# Reading a minibinder interface on a Xanthomonas host attachment protein

An arginine projects from a helix of the Xanthomonas host attachment protein, with a glycine and a proline close by and a strand running alongside. This surface is the target for a 65-residue minibinder. All structures and effects described here are computed, and none comes from a binding measurement.

Target sequence: MSKLPDNTLIVVADRTTARLFRVNLAGETALLEQTEVLNPTPIEGVEDGDRPMTMDEAGFVRQIAERLYQDALRGQVEHLMLVADPHTLGQLRPLLHKEVQKRVVAELAKNHANSSRDDLEKLLVS

Starting binder: QSYLDAYELEQVEYLRSLIREEGLDPSSVDAEDLYNEYESLMDDGEIILIAEFKKRLMDFVKQNA

The two are predicted to dock like this:
């Protein structure tokens, strides 16, 4: 899809993992550079047996929203695309600060959390 | 009795916020009709350009107000 702005930040998420990509135009193709992976933060001092507990899925969606807000405040988000299953998208949107929401230019309501970078690039050019 | 659960009502409120930003009356369309339109706009499995989504939503609102 050639209508995404250059340098769009793409968030590909489910309730347990978010991958962040930057779009780079190279000639007539859109190339993705993965810049970060977000995972649920462990809950300090709380354990289930021997393992630290992590934040629940709703808390993780909030973590994504807060990170995007911090990036927007730092001037690192001009255009944003959100990719996640419909339920995750619906939970994420009300958590986005207005400064983030106004930068969202596209959404894809489909779970691509396990899709390869190459597959994601093909979605963007078709 | 409401037929929409909390998740569905959150999506309706998202649509109503967009309607309000456009200067249209967010209460002019029933919550259930708004949610059905939300599902229609979000169910095609294709990339949705937000500017186009908003245009389609406002057209729907004007047609059903």
């Amino acid at each position: 899809m050639s209508k995404l702005p250059d340098n769009t930040l793409i968030v590909v998420a489910d309730r347990t993992t978010a991958r962040l990509f930057r779009v780079n135009l190279a000639g007539e193709t859109a190339l993705l550079e993965q810049t970060e992976v977000l995972n649920p933060t462990p809950i300090e001092g709380v354990e289930d047996g021997d393992r630290p507990m992590t934040m629940d899925e709703a808390g993780f969606v909030r973590q994504i929203a807060e990170r995007l807000y911090q990036d927007a405040l730092r001037g690192q988000v001009e255009h944003l695309m959100l990719v996640a299953d419909p339920h995750t998208l619906g939970q994420l949107r009300p958590l986005l600060h207005k400064e983030v929401q106004k930068r969202v230019v596209a959404e894809l309501a489909k779970n691509h959390a396990n899709s390869s970078r190459d597959d994601l690039e093909k979605l963007l050019v078709s | 009795q409401s037929y929409l659960d909390a998740y569905e009502l959150e999506q309706v409120e998202y649509l109503r916020s967009l309607i309000r930003e456009e200067g249209l009356d967010p209460s002019s369309v029933d919550a259930e009709d708004l949610y059905n339109e939300y599902e229609s706009l979000m169910d095609d499995g294709e990339i949705i350009l937000i500017a186009e989504f908003k245009k389609r939503l406002m057209d729907f609102v004007k047609q059903n107000a």

At the outset, the binder's first helix lies against target G90 and R93, and its second offers Y38 to that same arginine. A loop and the beginning of the third helix pair with the target's strand. Each trial makes substitutions in the binder and is compared with the baseline, the best design so far.

## Trial 1: Y38K and I48E

What happens with lysine in the second helix and glutamate in the loop?

Prediction: The pair is very harmful. Y38 packed against and hydrogen-bonded to target R93, whereas K38 brings a like charge, probably repelling it. E48 keeps the backbone hydrogen bond to target E107, but binder E21 loses its salt bridge to target K98.

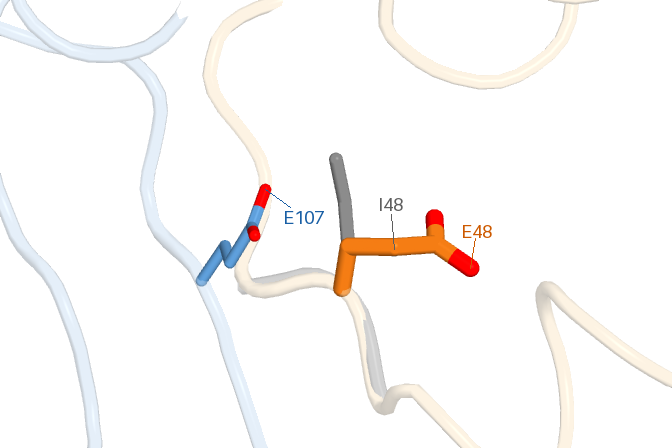
I48E beside target E107, with the old side chain gray, the new one orange and the target blue. Throughout, dashed lines are the polar contacts of just the one model drawn; only those that persist from model to model count as bonds in the text.

## Trial 2: L49P, I50L and K55R

How does the binder respond to changes around the start of its third helix?

Prediction: These are very harmful, leaving no reliable binding mode. L49 had touched target K3, I50 had covered target V104 through E107, and K55 had no lasting contact. Proline may constrain the loop, though its share is unknown.

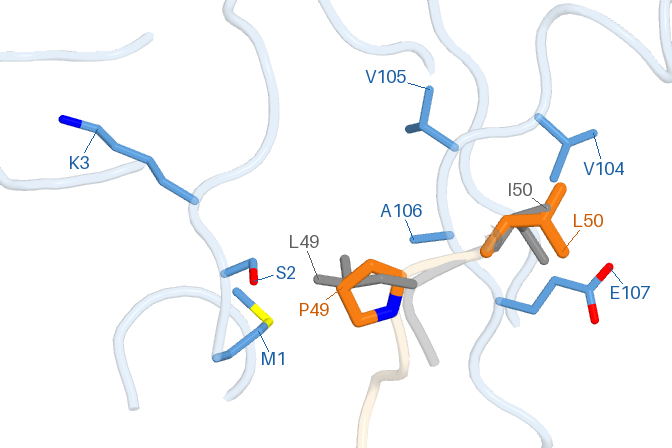
I50L and L49P near target K3 and V104 through E107.

## Trial 3: Q11R, Y38D and I50L

What if all three helices change together?

Prediction: Great harm results, and the binder's placement becomes uncertain. Q11 and Y38 both hydrogen-bonded to target R93, while I50 held the strand. Altering three anchors at once may be too disruptive.

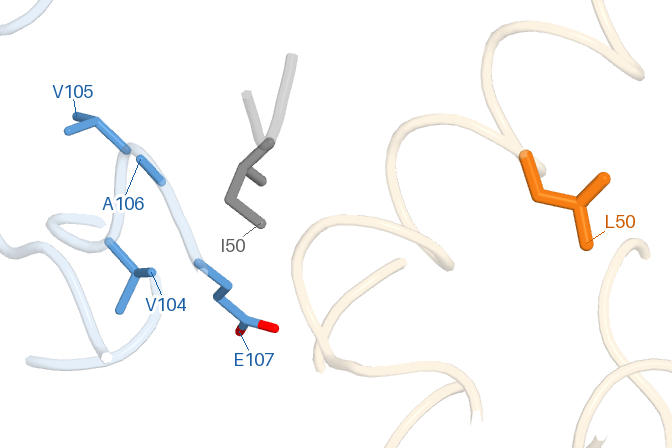
I50L overlaid on the baseline pose, beside target V104 through E107.

## Trial 4: Q11R and S40A

How do arginine at 11 and alanine at 40 fare?

Prediction: Together they are very harmful. R11 trades glutamine's hydrogen bonds to target G90 and R93 for packing against the positive R93. Binder Y38 loses that arginine, and E21 its salt bridge. Position 40 makes no stable contact either way.

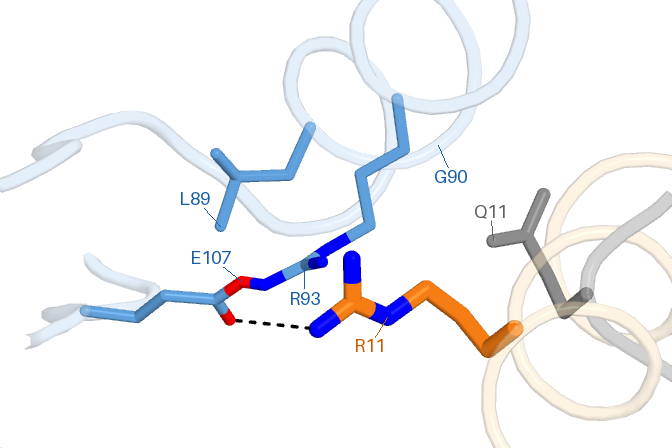
Q11R near target G90 and R93.

## Trial 5: Y38D and L41I

What do aspartate and isoleucine do in the second helix?

Prediction: They are helpful, and both enter the baseline. D38 replaces tyrosine's packing and hydrogen bond with a salt bridge to target R93, a plausible source of the gain. Position 41 stays off the interface. Binder Y14 gains target P94 and M42 gains target A109, although Q11 stops bonding to R93.

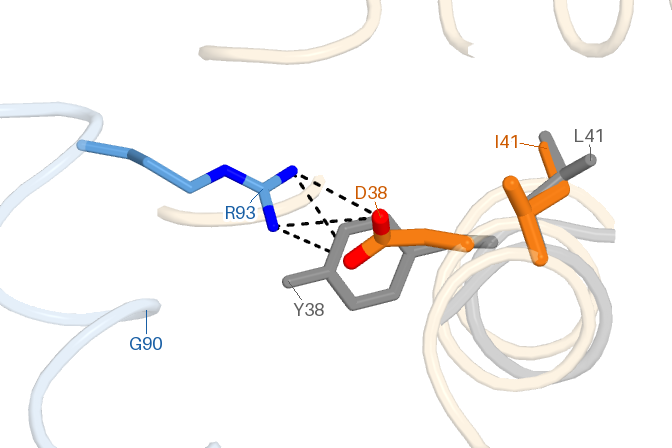
Y38D and L41I near target G90 and R93.

## Trial 6: Q11R, L49P and I50L

With D38 in place, how does this combination behave?

Prediction: It is very harmful, and no dependable pose emerges. Q11 had rested on target G90, L49 had grazed the strand, and I50 had packed and hydrogen-bonded there. The cause cannot be separated out.

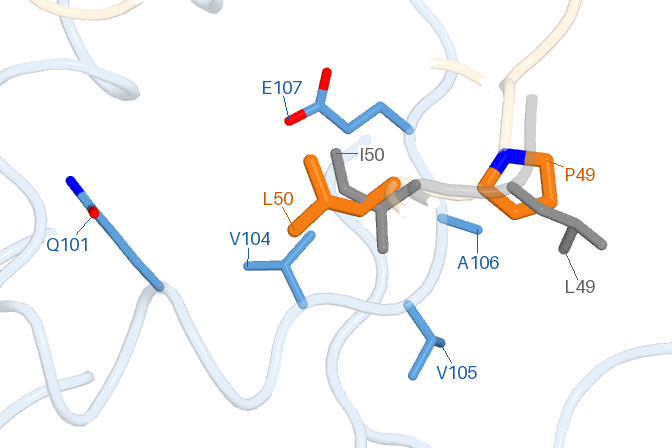
I50L and L49P overlaid on the baseline pose, beside target V104 through E107.

## Trial 7: Q11Y and E46M

What about two more hydrophobic side chains?

Prediction: The effect is very harmful, with no convincing placement. Tyrosine may fit poorly where Q11 met target G90. E46, in the loop, had only brushed target E107 and L108.

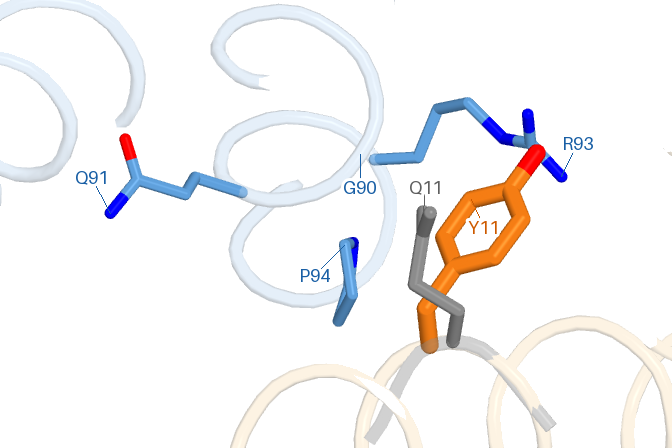
Q11Y overlaid on the baseline pose, near target G90, R93 and P94.

## Trial 8: S17D, E37F and I50L

What follows from one substitution in each helix?

Prediction: This set is helpful and is carried forward whole. D17 comes just within reach of target K98, an opposite charge, while position 37 still has no regular partner. L50 gives up target E107 but keeps packing on V104 and V105, along with the backbone bond to V105. Binder M42 adds target P86 and L89, perhaps filling the interface better, while Y7 loses its bond to P86.

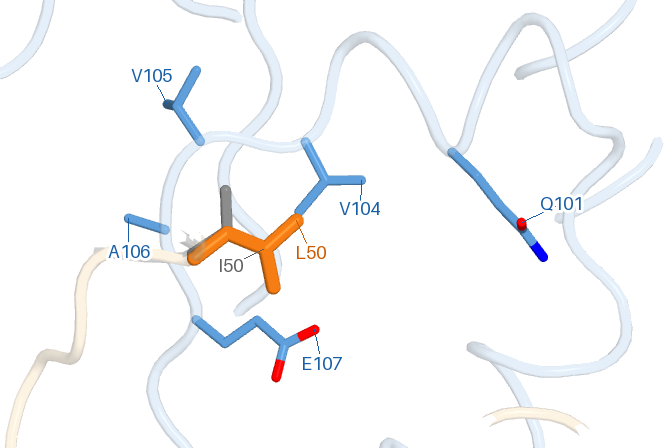
I50L beside target V104, V105 and E107.

## Trial 9: M42I and E46Q

How do a branched residue at 42 and an amide at 46 compare?

Prediction: They are very harmful. I42 still touches target P86 and A109 but misses L89, suggesting that methionine's reach matters. Q46 remains as peripheral as glutamate, and binder I48 stops packing on target E107.

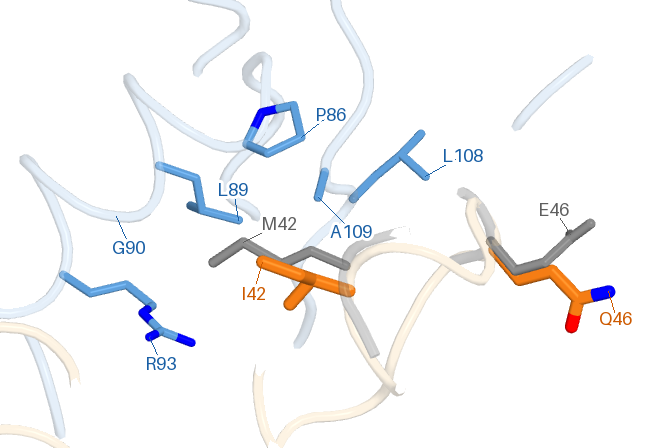
M42I and E46Q near target P86, L89 and A109.

## Trial 10: Q11N and Y14W

What if the first helix carries a shorter amide and a larger ring?

Prediction: The pair is harmless but brings no clear gain, so the baseline stands. N11 keeps target G90 and adds a hydrogen bond to R93. W14 covers target R93 and P94 as tyrosine did, but loses Q101.

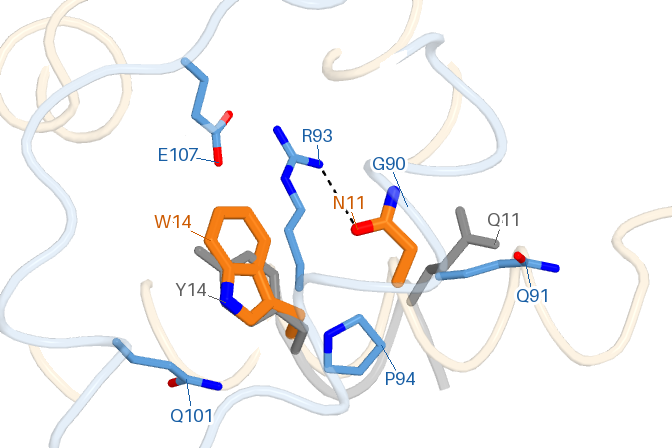
Y14W and Q11N near target G90, R93, P94 and Q101.

## Trial 11: E10W, D38W and I48H

What do three new rings do?

Prediction: Their combined effect is very harmful. W10 packs against target P94, which glutamate only skimmed, but W38 exchanges the salt bridge with target R93 for packing, a likely cost. H48 retains the backbone bond to target E107 without isoleucine's side-chain contact.

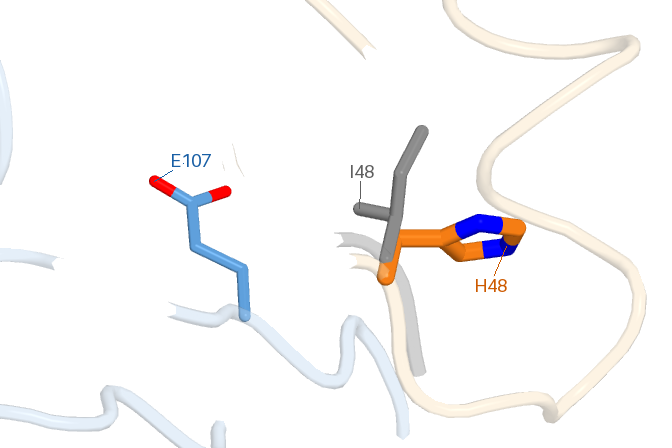
I48H beside target E107.

## Trial 12: Y7R, M42E and L50F

How does the interface take two charges and a phenylalanine?

Prediction: The trio is very harmful, and the complex has no trustworthy arrangement. Y7 had lightly touched target Q91, and L50 had sat on target V104 and V105. Glutamate seems ill-suited to M42's nonpolar patch of target P86, L89 and A109.

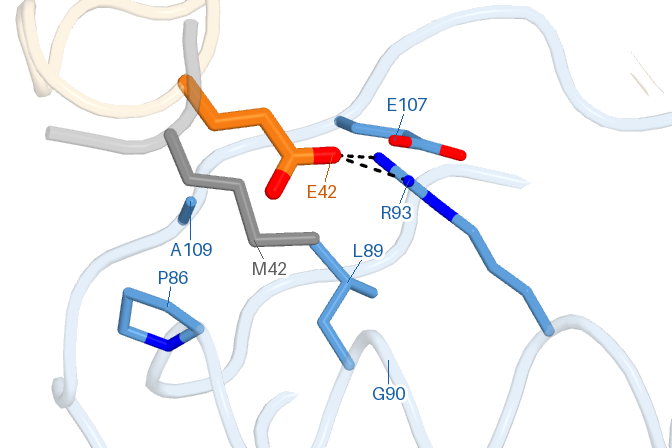
M42E near target P86, L89 and A109.

## Trial 13: E10R and Q11R

What about neighbouring arginines in the first helix?

Prediction: They are helpful, and both join the baseline. R10 turns a glancing contact with target P94 into packing. R11 still rests on target G90, despite the nearby positive R93. Binder D38, absent in trial 4, may offset that repulsion, though the contacts do not fully explain the gain.

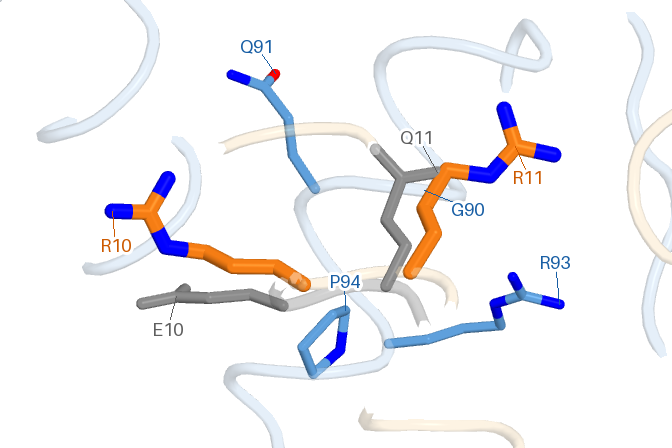
Q11R and E10R near target G90, R93 and P94.

## Trial 14: Y7F, R11Q and L49P

What comes of removing a hydroxyl, restoring glutamine and adding proline?

Prediction: The combination is harmful. In this baseline Y7 hydrogen-bonds to the backbone of target H87 and packs on H87, G90 and Q91; F7 keeps only Q91. Q11 removes the like charge and still meets target G90. P49 touches target M1, which binder I47 loses.

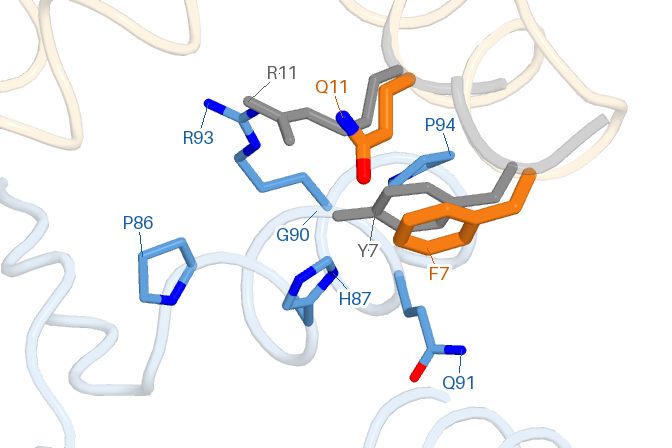
Y7F and R11Q near target H87, G90, Q91 and R93.

## Trial 15: M42F, E46N and L50E

How do a ring at 42 and polar residues at 46 and 50 behave?

Prediction: They prove very harmful. F42 leaves target P86 and reaches G90 and R93, while binder Y7 shifts off target H87. N46 remains marginal. E50 keeps leucine's contacts but places a negative charge near target E107, probably unfavorably.

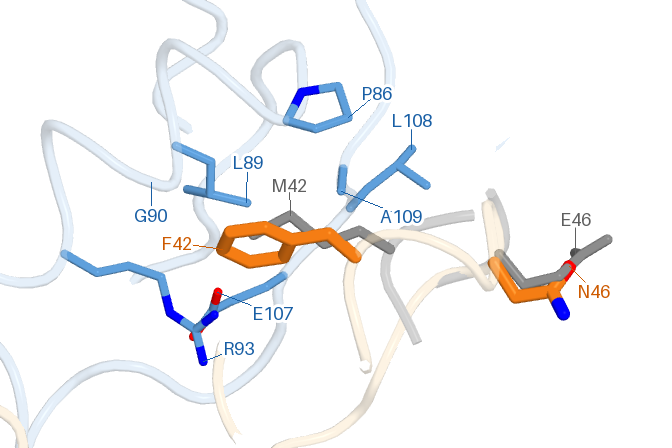
M42F and E46N near target P86, L89, R93 and A109.

## Trial 16: Y7W and E46I

What happens with tryptophan at 7 and isoleucine in the loop?

Prediction: Harm follows. W7 loses tyrosine's bond to target H87 and lies against A58, Q91 and L95, while binder R10 approaches the like-charged target R62. I46 hardly engages the strand, just like glutamate.

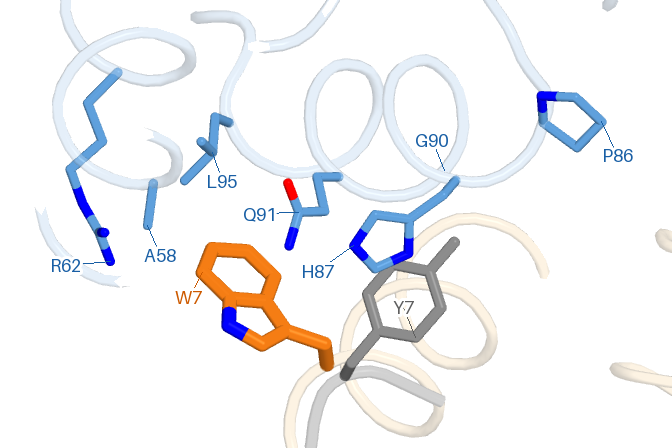
Y7W near target A58, H87, Q91 and L95.

## Trial 17: Y14L and I48P

What is the effect of leucine at 14 and proline at 48?

Prediction: It is very harmful, and no pose is well defined. The ring over target R93 and P94 is gone. Proline also lacks a backbone NH, so it may break the pairing that I48 made with target E107.

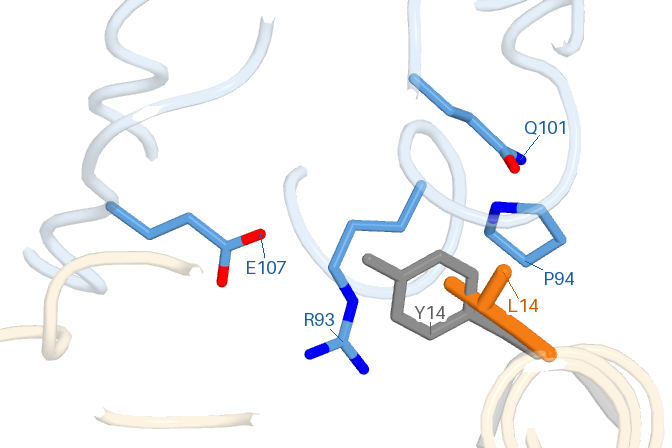
Y14L overlaid on the baseline pose, near target R93 and P94.

## Trial 18: Y14F, L49Q and L50F

How do two phenylalanines and a loop glutamine fare?

Prediction: They are harmless, with no clear advantage, and are not kept. F14 preserves packing on target R93 and P94 and adds Q101. Q49 only skims the target, as leucine did. F50 keeps both target valines and the backbone bond, and adds E107.

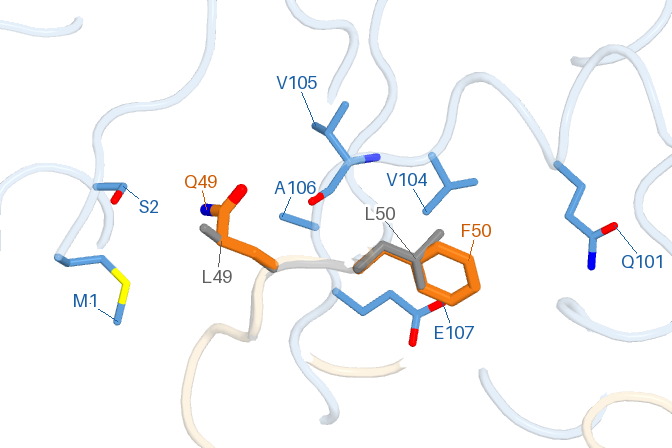
L50F and L49Q near target V104 through E107.

## The resulting design

The best design comes from trial 13 and carries E10R, Q11R, S17D, E37F, Y38D, L41I and I50L. It is predicted to be far better than the start, with a confidently modelled interface. It contains all three substitutions from trial 3, so their effects appear to depend on context.

Final binder: QSYLDAYELRRVEYLRDLIREEGLDPSSVDAEDLYNFDESIMDDGEIILLAEFKKRLMDFVKQNA

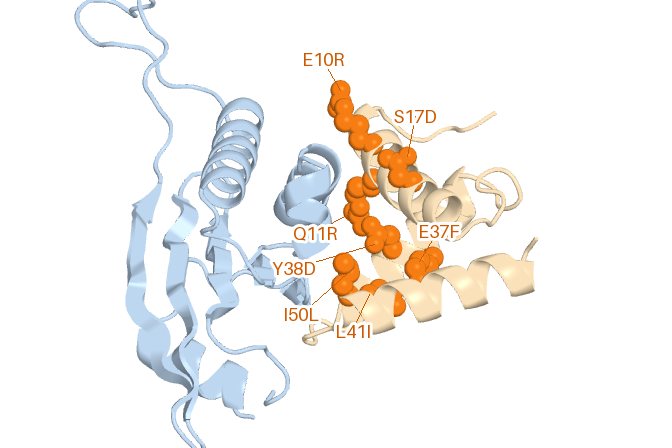
The final complex, with the target pale blue, the binder pale orange and the changed side chains as orange spheres.

## What this target wants

Along the target's helix, the predictions favor aspartate at binder position 38 facing R93, an aromatic ring at 14 over R93 and P94, and tyrosine at 7 against H87. Methionine at 42 suits the nonpolar patch around target L89, and E21 pairs with target K98. Arginines at 10 and 11 are favored together, with D38 already present.

Along the strand, they favor I47 against target M1, M81 and L108, backbone pairing at binder positions 48 and 50, and a hydrophobic residue at 50 over the target's valines.

Designs fare worse with lysine or tryptophan at 38, replacements for Y7 or M42, glutamate at 50, or proline at 48 or 49. Each came with other substitutions, so these are inferred cautions rather than isolated effects.